Q: The target is a YkgJ family cysteine cluster protein from Candidatus Methanosuratincola, and the binder is a nanobody.

Target sequence: MAELKFLTHSTKFKCMRCTRCCSLDVMLSSMEIRRLGASADRGWRTTKKSFRGGRLVCSLLDGDACTIYKERPMLCRVFPFIAIPESEFLETGFQVDPEAIRVSAPDNETYVIIYDTECPGIGEGDPPDPKELLDLTIRHLREMSETEPAGK

Starting nanobody: QVQLVESGGGSVQAGGSLRLSCAASGNTLSRLNTGWFRQAPGKEREGVAALTPLGRWRYYADSVKGRFTVSLDNAKNTVYLQMNSLKPEDTALYYCAARENLLPFFSSPEDEYDYWGQGTQVTVSA

This is the structural model for those sequences.
Amino acid sequence: MAELKFLTHSTKFKCMRCTRCCSLDVMLSSMEIRRLGASADRGWRTTKKSFRGGRLVCSLLDGDACTIYKERPMLCRVFPFIAIPESEFLETGFQVDPEAIRVSAPDNETYVIIYDTECPGIGEGDPPDPKELLDLTIRHLREMSETEPAGK
Amino acid sequence: QVQLVESGGGSVQAGGSLRLSCAASGNTLSRLNTGWFRQAPGKEREGVAALTPLGRWRYYADSVKGRFTVSLDNAKNTVYLQMNSLKPEDTALYYCAARENLLPFFSSPEDEYDYWGQGTQVTVSA
């Protein structure tokens, strides 16, 4: 079982342009599906893959550059991080790192941020902005909520 | 060692509803990401829905969006797939699957799921 790691004040990150995460099936909101068009896999609602340089990677990747970098899906923009309400951990029984950064949101929730330890950008560069990561996460959740099935 | 048991399948006419259940033992589903898959005769198995308990994120294949709803009942340690407005093309063997990787970024390919049920048949007649 992979261990959950939390963003702390000692955490550093810089995208190394390694394109490892471009092989992942990134979940898309309905708005992102429409915007990406043929570059989305509508069957599973993820980024579409193509074979390049011996790898199956996101079809929007050209070399080591995403052709829509500034317009990436929100989960691509927040990767390797994601913000989770701290209260959700109490329900799961996972313990929150005492040193984890807590970020307050306008909805009166306190969030912590977890990350993928296998991303090679972890440990590089500078501490990421926790508020920016939270804002992206909240926007994604809002857009997913707008696309929830009938009978919510 | 997690065990998953699906139930709730059956035959229904087009436009009808069914609720599939996936009861888990060996671990709490609140600590697992779960997904529903289906396989129709002569077709590849495909993802239908996924639930990530951290953040309570829910994802749906485009073909079922607006008709199917996934949910978790922690008290019963059971994941449900509520299927409304069923169509003949929804006829398939439905599988519940779970994985221990909790990052919510991914609809996971089926090879990333650690535990699988035996499946429950859904048949939708015209």

How does the starting design sit?

A: All structures here are computed, and changes in binding reflect how a prediction model rates each interface, not measurements. Numbering is sequential along each chain, with no antibody scheme.

In the binder's CDR3, F105 nestles among target L75, V78, F79, P80, F81 and I82. In CDR2, W57 lies against target L75, I82, T137, H140 and L141, while R56 forms salt bridges with target E88 and E91. CDR1 meets target T92 to F94. Each design is built on the best so far, called the parent, and compared with it.

Q: What does R31S/Y59W do?

A: It is predicted to bind more weakly, so the parent stays. R31 normally hydrogen-bonds to the backbone of target T92 and G93, and Y59 rests on target M27 and M144. The variant cannot be placed reliably, leaving it unclear which swap is responsible.

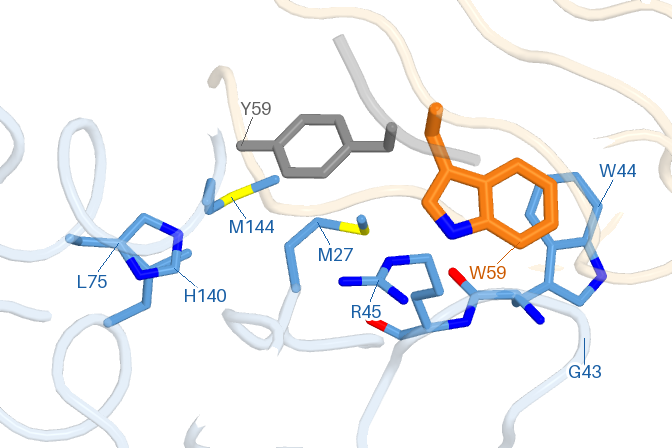
Y59W near target M27, H140 and M144, with the old side chain gray, the new one orange and target residues blue. Throughout, dashed lines are the polar contacts of just the one model drawn; some don't hold up in repeat predictions, and the text doesn't count them.

Q: And S107Y?

A: It scores about level with the parent and is not kept. Tyrosine preserves the backbone hydrogen bond to target D25 but gives up serine's contacts with target M27 and W44. A new backbone bond from binder G55 to target E88 may compensate.

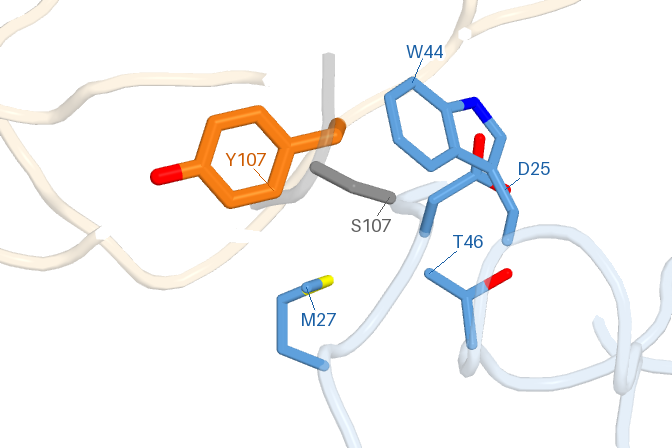
S107Y beside target D25, M27 and W44.

Q: How does R31V/S107W fare?

A: This design is expected to be a weaker binder and is dropped. Valine cannot reproduce arginine's side-chain hydrogen bonds, and tryptophan replaces a small serine beside target M27 and W44. Either could matter, but no dependable structure emerges to tell.

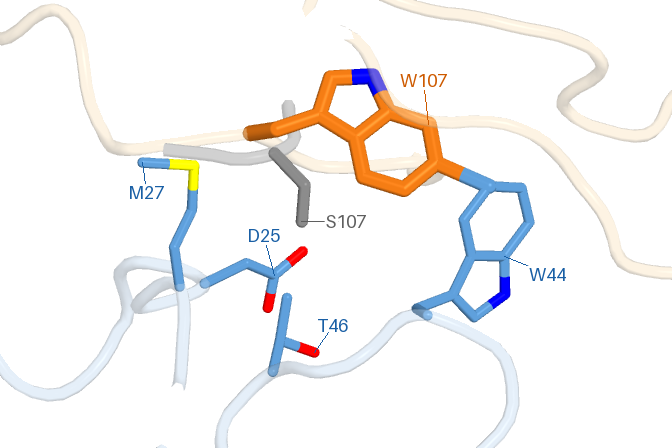
S107W with target D25, M27 and W44.

Q: What about S30R/R56G/S107P?

A: Predicted binding is about the same, and the parent stands. G56 loses the salt bridges to target E88 and E91, while R30 makes its own to the latter, perhaps offsetting the loss. P107 still touches target M27 and W44, but its backbone bond to target D25 is gone.

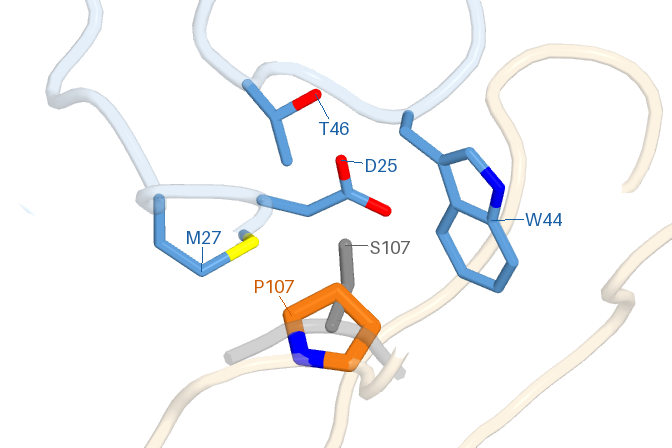
S107P alongside target D25, M27 and W44.

Q: What happens with W57N/P109K?

A: It scores much like the parent and is set aside. N57 holds none of tryptophan's broad contacts, while K109 trades proline's contact with target D25 for a hydrogen bond to the backbone of target S23 and packing against target L56. The binder also shifts, so W57 cannot be assumed dispensable in the original arrangement.

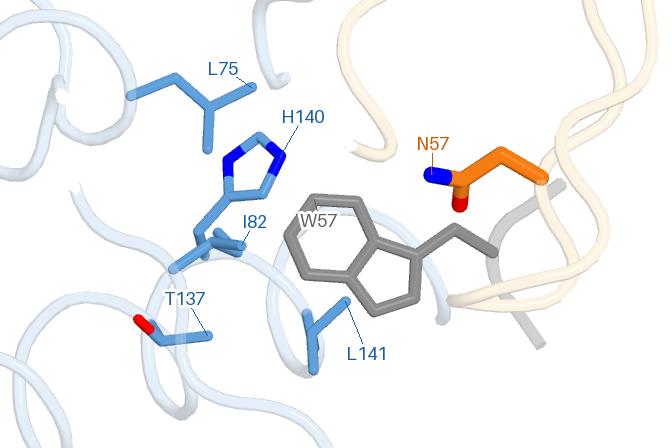
W57N among target L75, I82, T137, H140 and L141.

Q: And W57H/P104S/F105M?

A: These swaps are predicted to destabilize the complex and are discarded. All three original residues touch target I82, and both aromatics also reach target L75. Thinning that hydrophobic cover is a plausible cause, though the variant's placement is too uncertain to confirm it.

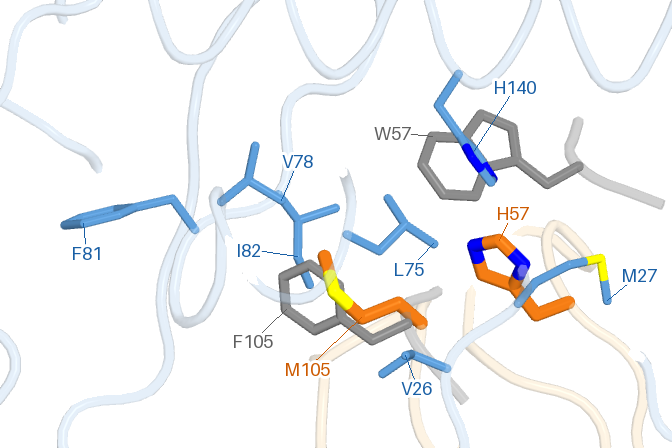
F105M and W57H near target L75, V78, I82 and H140.

Q: What does F105W do alone?

A: It is predicted to bind more tightly and becomes the parent. Tryptophan keeps the contacts with target F79 through I82, reaches target L24 and hydrogen-bonds to the backbone of target L75. Its larger ring and NH donor seem to outweigh the losses, which include a backbone bond to target M27 and binder F106's packing against target L24 and F79.

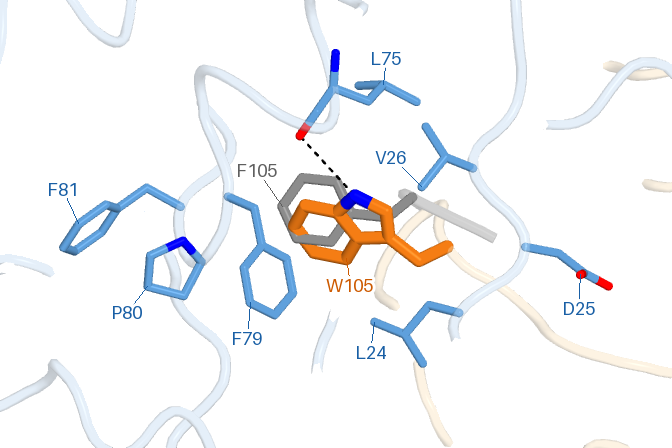
F105W amid target L24, L75, F79, P80 and F81.

Q: How about F106M?

A: No real change in binding is expected, so F106 stays. Methionine makes the same backbone bond to target D25 and the same contact with target M27, suggesting that an aromatic ring is optional here.

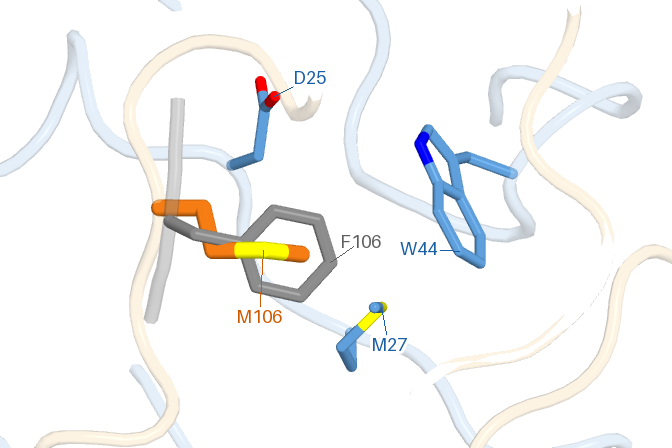
F106M next to target D25, M27 and W44.

Q: What comes of R56N/L102F/W105Y?

A: The design scores below the parent and is not carried forward. N56 only grazes target E88, losing both salt bridges. Y105 hydrogen-bonds to the backbone of target P80 instead of L75 and no longer reaches target L24 or F81. F102 adds contact with target L4, apparently too little to compensate, though the effects cannot be separated.

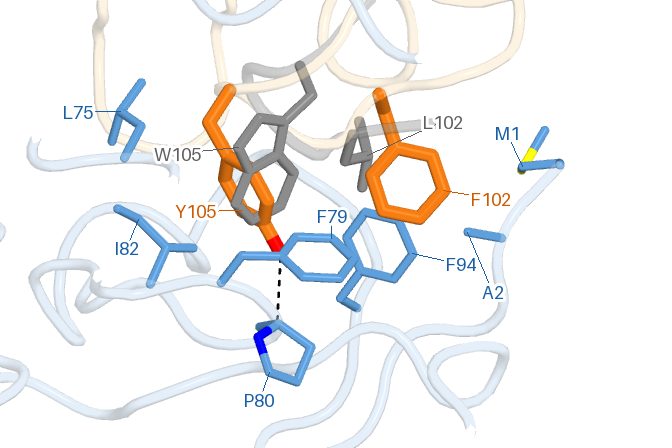
W105Y and L102F with target L75, F79, P80, I82 and F94.

Q: And S108G/P109N?

A: The predicted stability of the complex hardly moves, and the parent is unchanged. Glycine retains serine's backbone bond to target D25, and neither residue at binder position 109 makes a lasting contact, which fits the neutral result.

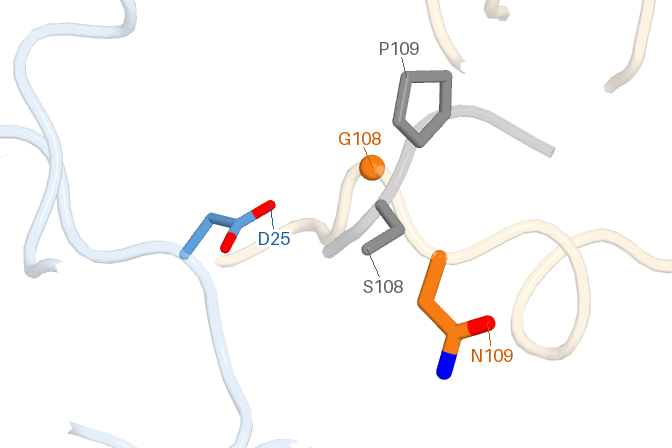
S108G and P109N beside target D25.

Q: What does G55K/W105F give?

A: It is expected to be a stronger binder and takes over as parent. K55 keeps the backbone bond to target E88 and adds a salt bridge to target E91. F105 loses tryptophan's hydrogen bond but sits against target L75, V78, F79 and P80. This design differs from the start only by G55K, so the gain over the start belongs to lysine, plausibly because its charge suits that acidic patch.

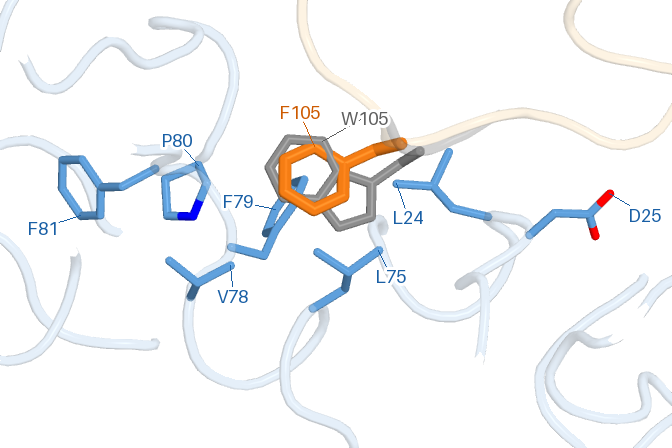
W105F among target L75, V78, F79 and P80.

Q: How does W57F/F105I/F106H compare?

A: It scores far below the parent and is rejected. W57 and F105, both lying against target L75 and nearby hydrophobic residues, shrink together, while F106 beside target M27 turns more polar. Lost packing is a reasonable guess, but there is no trustworthy bound structure to inspect.

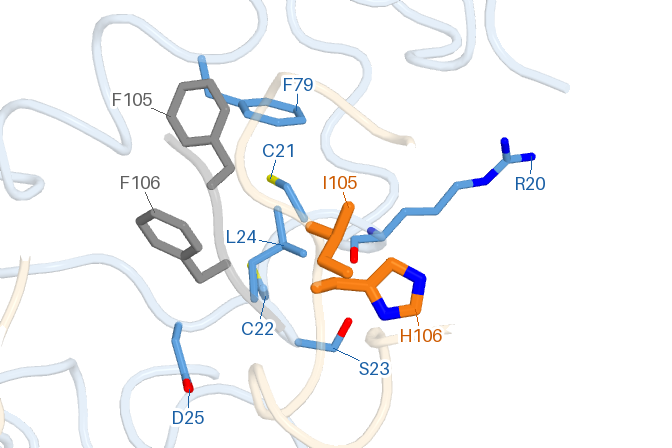
F105I and F106H laid onto the parent's pose, near target S23, L24, D25 and F79.

Q: What about K55G/F105W/F106Y?

A: It is predicted to bind about as tightly as the parent, which is retained. G55 forfeits lysine's salt bridge to target E91, although binder R56 picks one up. W105 regains its bond to the backbone of target L75, and Y106 leaves target D25 to hydrogen-bond with target D116. The gains and losses may cancel.

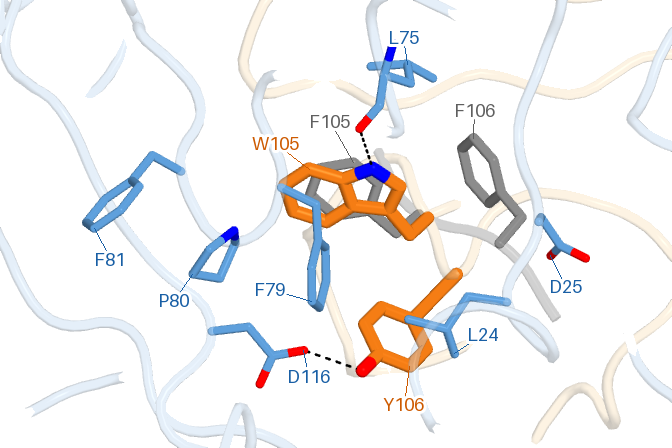
F105W and F106Y with target L24, D25, L75, F79 and D116.

Q: And F105W/S107L/P109N?

A: This combination is predicted to stabilize the complex and becomes the parent. W105 adds packing against target L24 and I82, plus hydrogen bonds to the backbones of target L75 and D25. L107, like the serine it replaces, only brushes the target. N109 and its unchanged neighbour S108 both gain hydrogen bonds to target D25, while F106 loses its own. Tryptophan's earlier gain suggests that it contributes, but no swap is isolated here.

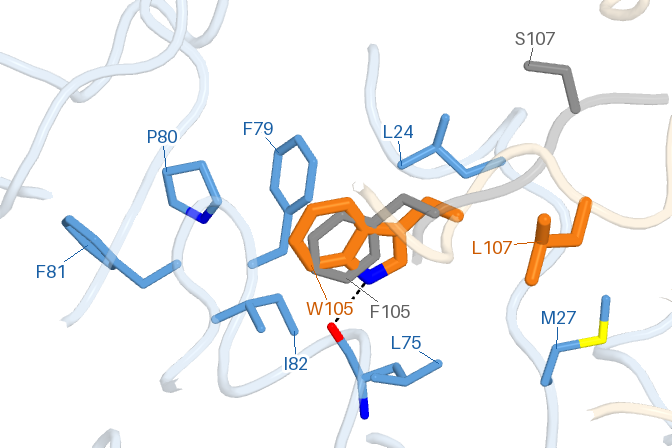
F105W and S107L near target L24, M27, L75, F79 and I82.

Q: What is the result of L103R/P104L/W105F?

A: It is expected to be a far weaker binder, so none of these swaps stays. R103 exchanges leucine's packing against target I114 and D116 for a salt bridge to the latter, and L104 extends to target I114 and Y115. However, the binder shifts, F105 holds only target F79 and I82, and K55 lets go of target E88. Phenylalanine works at 105 in earlier parents, so the new charge or the loss of proline's rigidity may be unseating the loop.

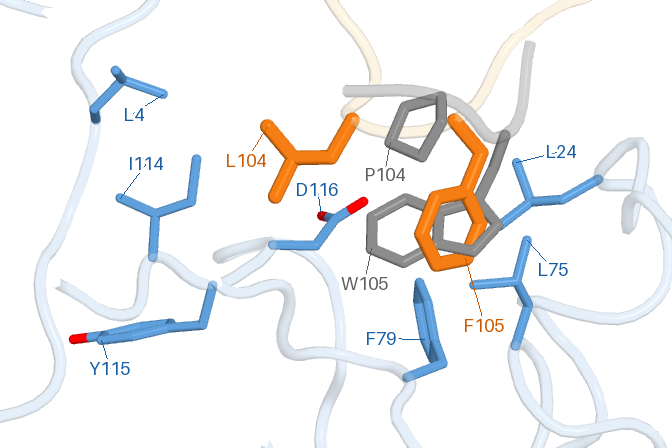
W105F and P104L with target L24, L75, F79, I114 and Y115.

Q: How does L32Y/F106G/S108G do?

A: It scores above the parent and replaces it. G106 gives up packing against target L24 for a backbone bond to target D25. G108 sheds serine's contacts with target W44 and holds target D25 through its backbone, and N109 gains further contact with that aspartate. Glycine's flexibility may help the loop settle there. Binder position 32 has no stable contact before or after, so contacts cannot explain any part it plays.

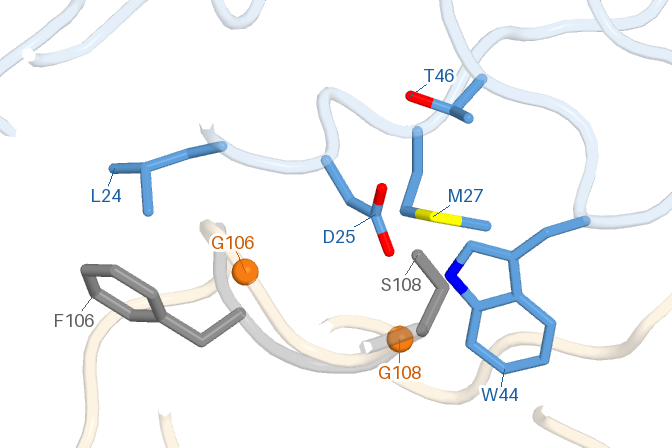
S108G and F106G beside target L24, D25 and W44.

Q: What does Y59I do?

A: It is predicted to bind more weakly, and Y59 stays. Isoleucine touches target M27 and W44 but loses tyrosine's contact with target M144 and hydrogen bond to target H140. Binder W57 also slips off target L75 and T137. Tyrosine's reach and hydroxyl probably help seat this part of CDR2.

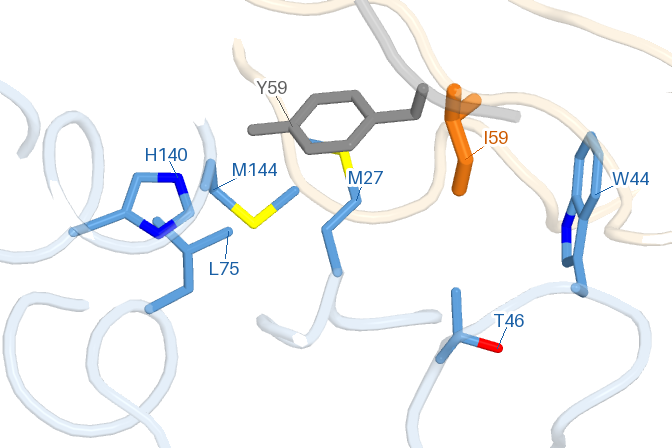
Y59I near target M27, W44, H140 and M144.

Q: Which design is best overall?

A: It is the one carrying L32Y/G55K/F105W/F106G/S107L/S108G/P109N. It is predicted to bind far more tightly than the start, and its interface is modelled with confidence.

Final sequence: QVQLVESGGGSVQAGGSLRLSCAASGNTLSRYNTGWFRQAPGKEREGVAALTPLKRWRYYADSVKGRFTVSLDNAKNTVYLQMNSLKPEDTALYYCAARENLLPWGLGNEDEYDYWGQGTQVTVSA

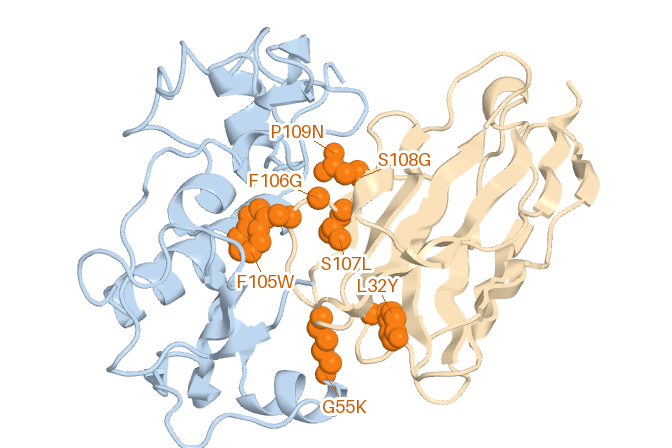
The whole final complex, with the target pale blue, the binder pale orange and side chains that differ from the start as orange spheres.

Q: What does this target want from a binder?

A: The predictions favor a large aromatic at binder position 105, against the hydrophobic patch around target L75, F79 and I82. Phenylalanine serves, but tryptophan adds a hydrogen bond and wins the direct comparison. Beside it, nonpolar L102, L103 and P104 cover target F94, I114 and I82. From binder 106 to 109, backbone hydrogen bonds to target D25 appear to matter more than bulk, and the favored loop has glycines at 106 and 108.

In CDR2, the predictions favor lysine at 55 near target E88 and E91, and tyrosine at 59 reaching target H140, with W57 providing broad packing between them. They argue against isoleucine at 59, shrinking 57 and 105 together, or replacing 103 to 105 at once, even when a salt bridge results. Replacing binder R31 also deserves caution, although both designs that do so carry another swap.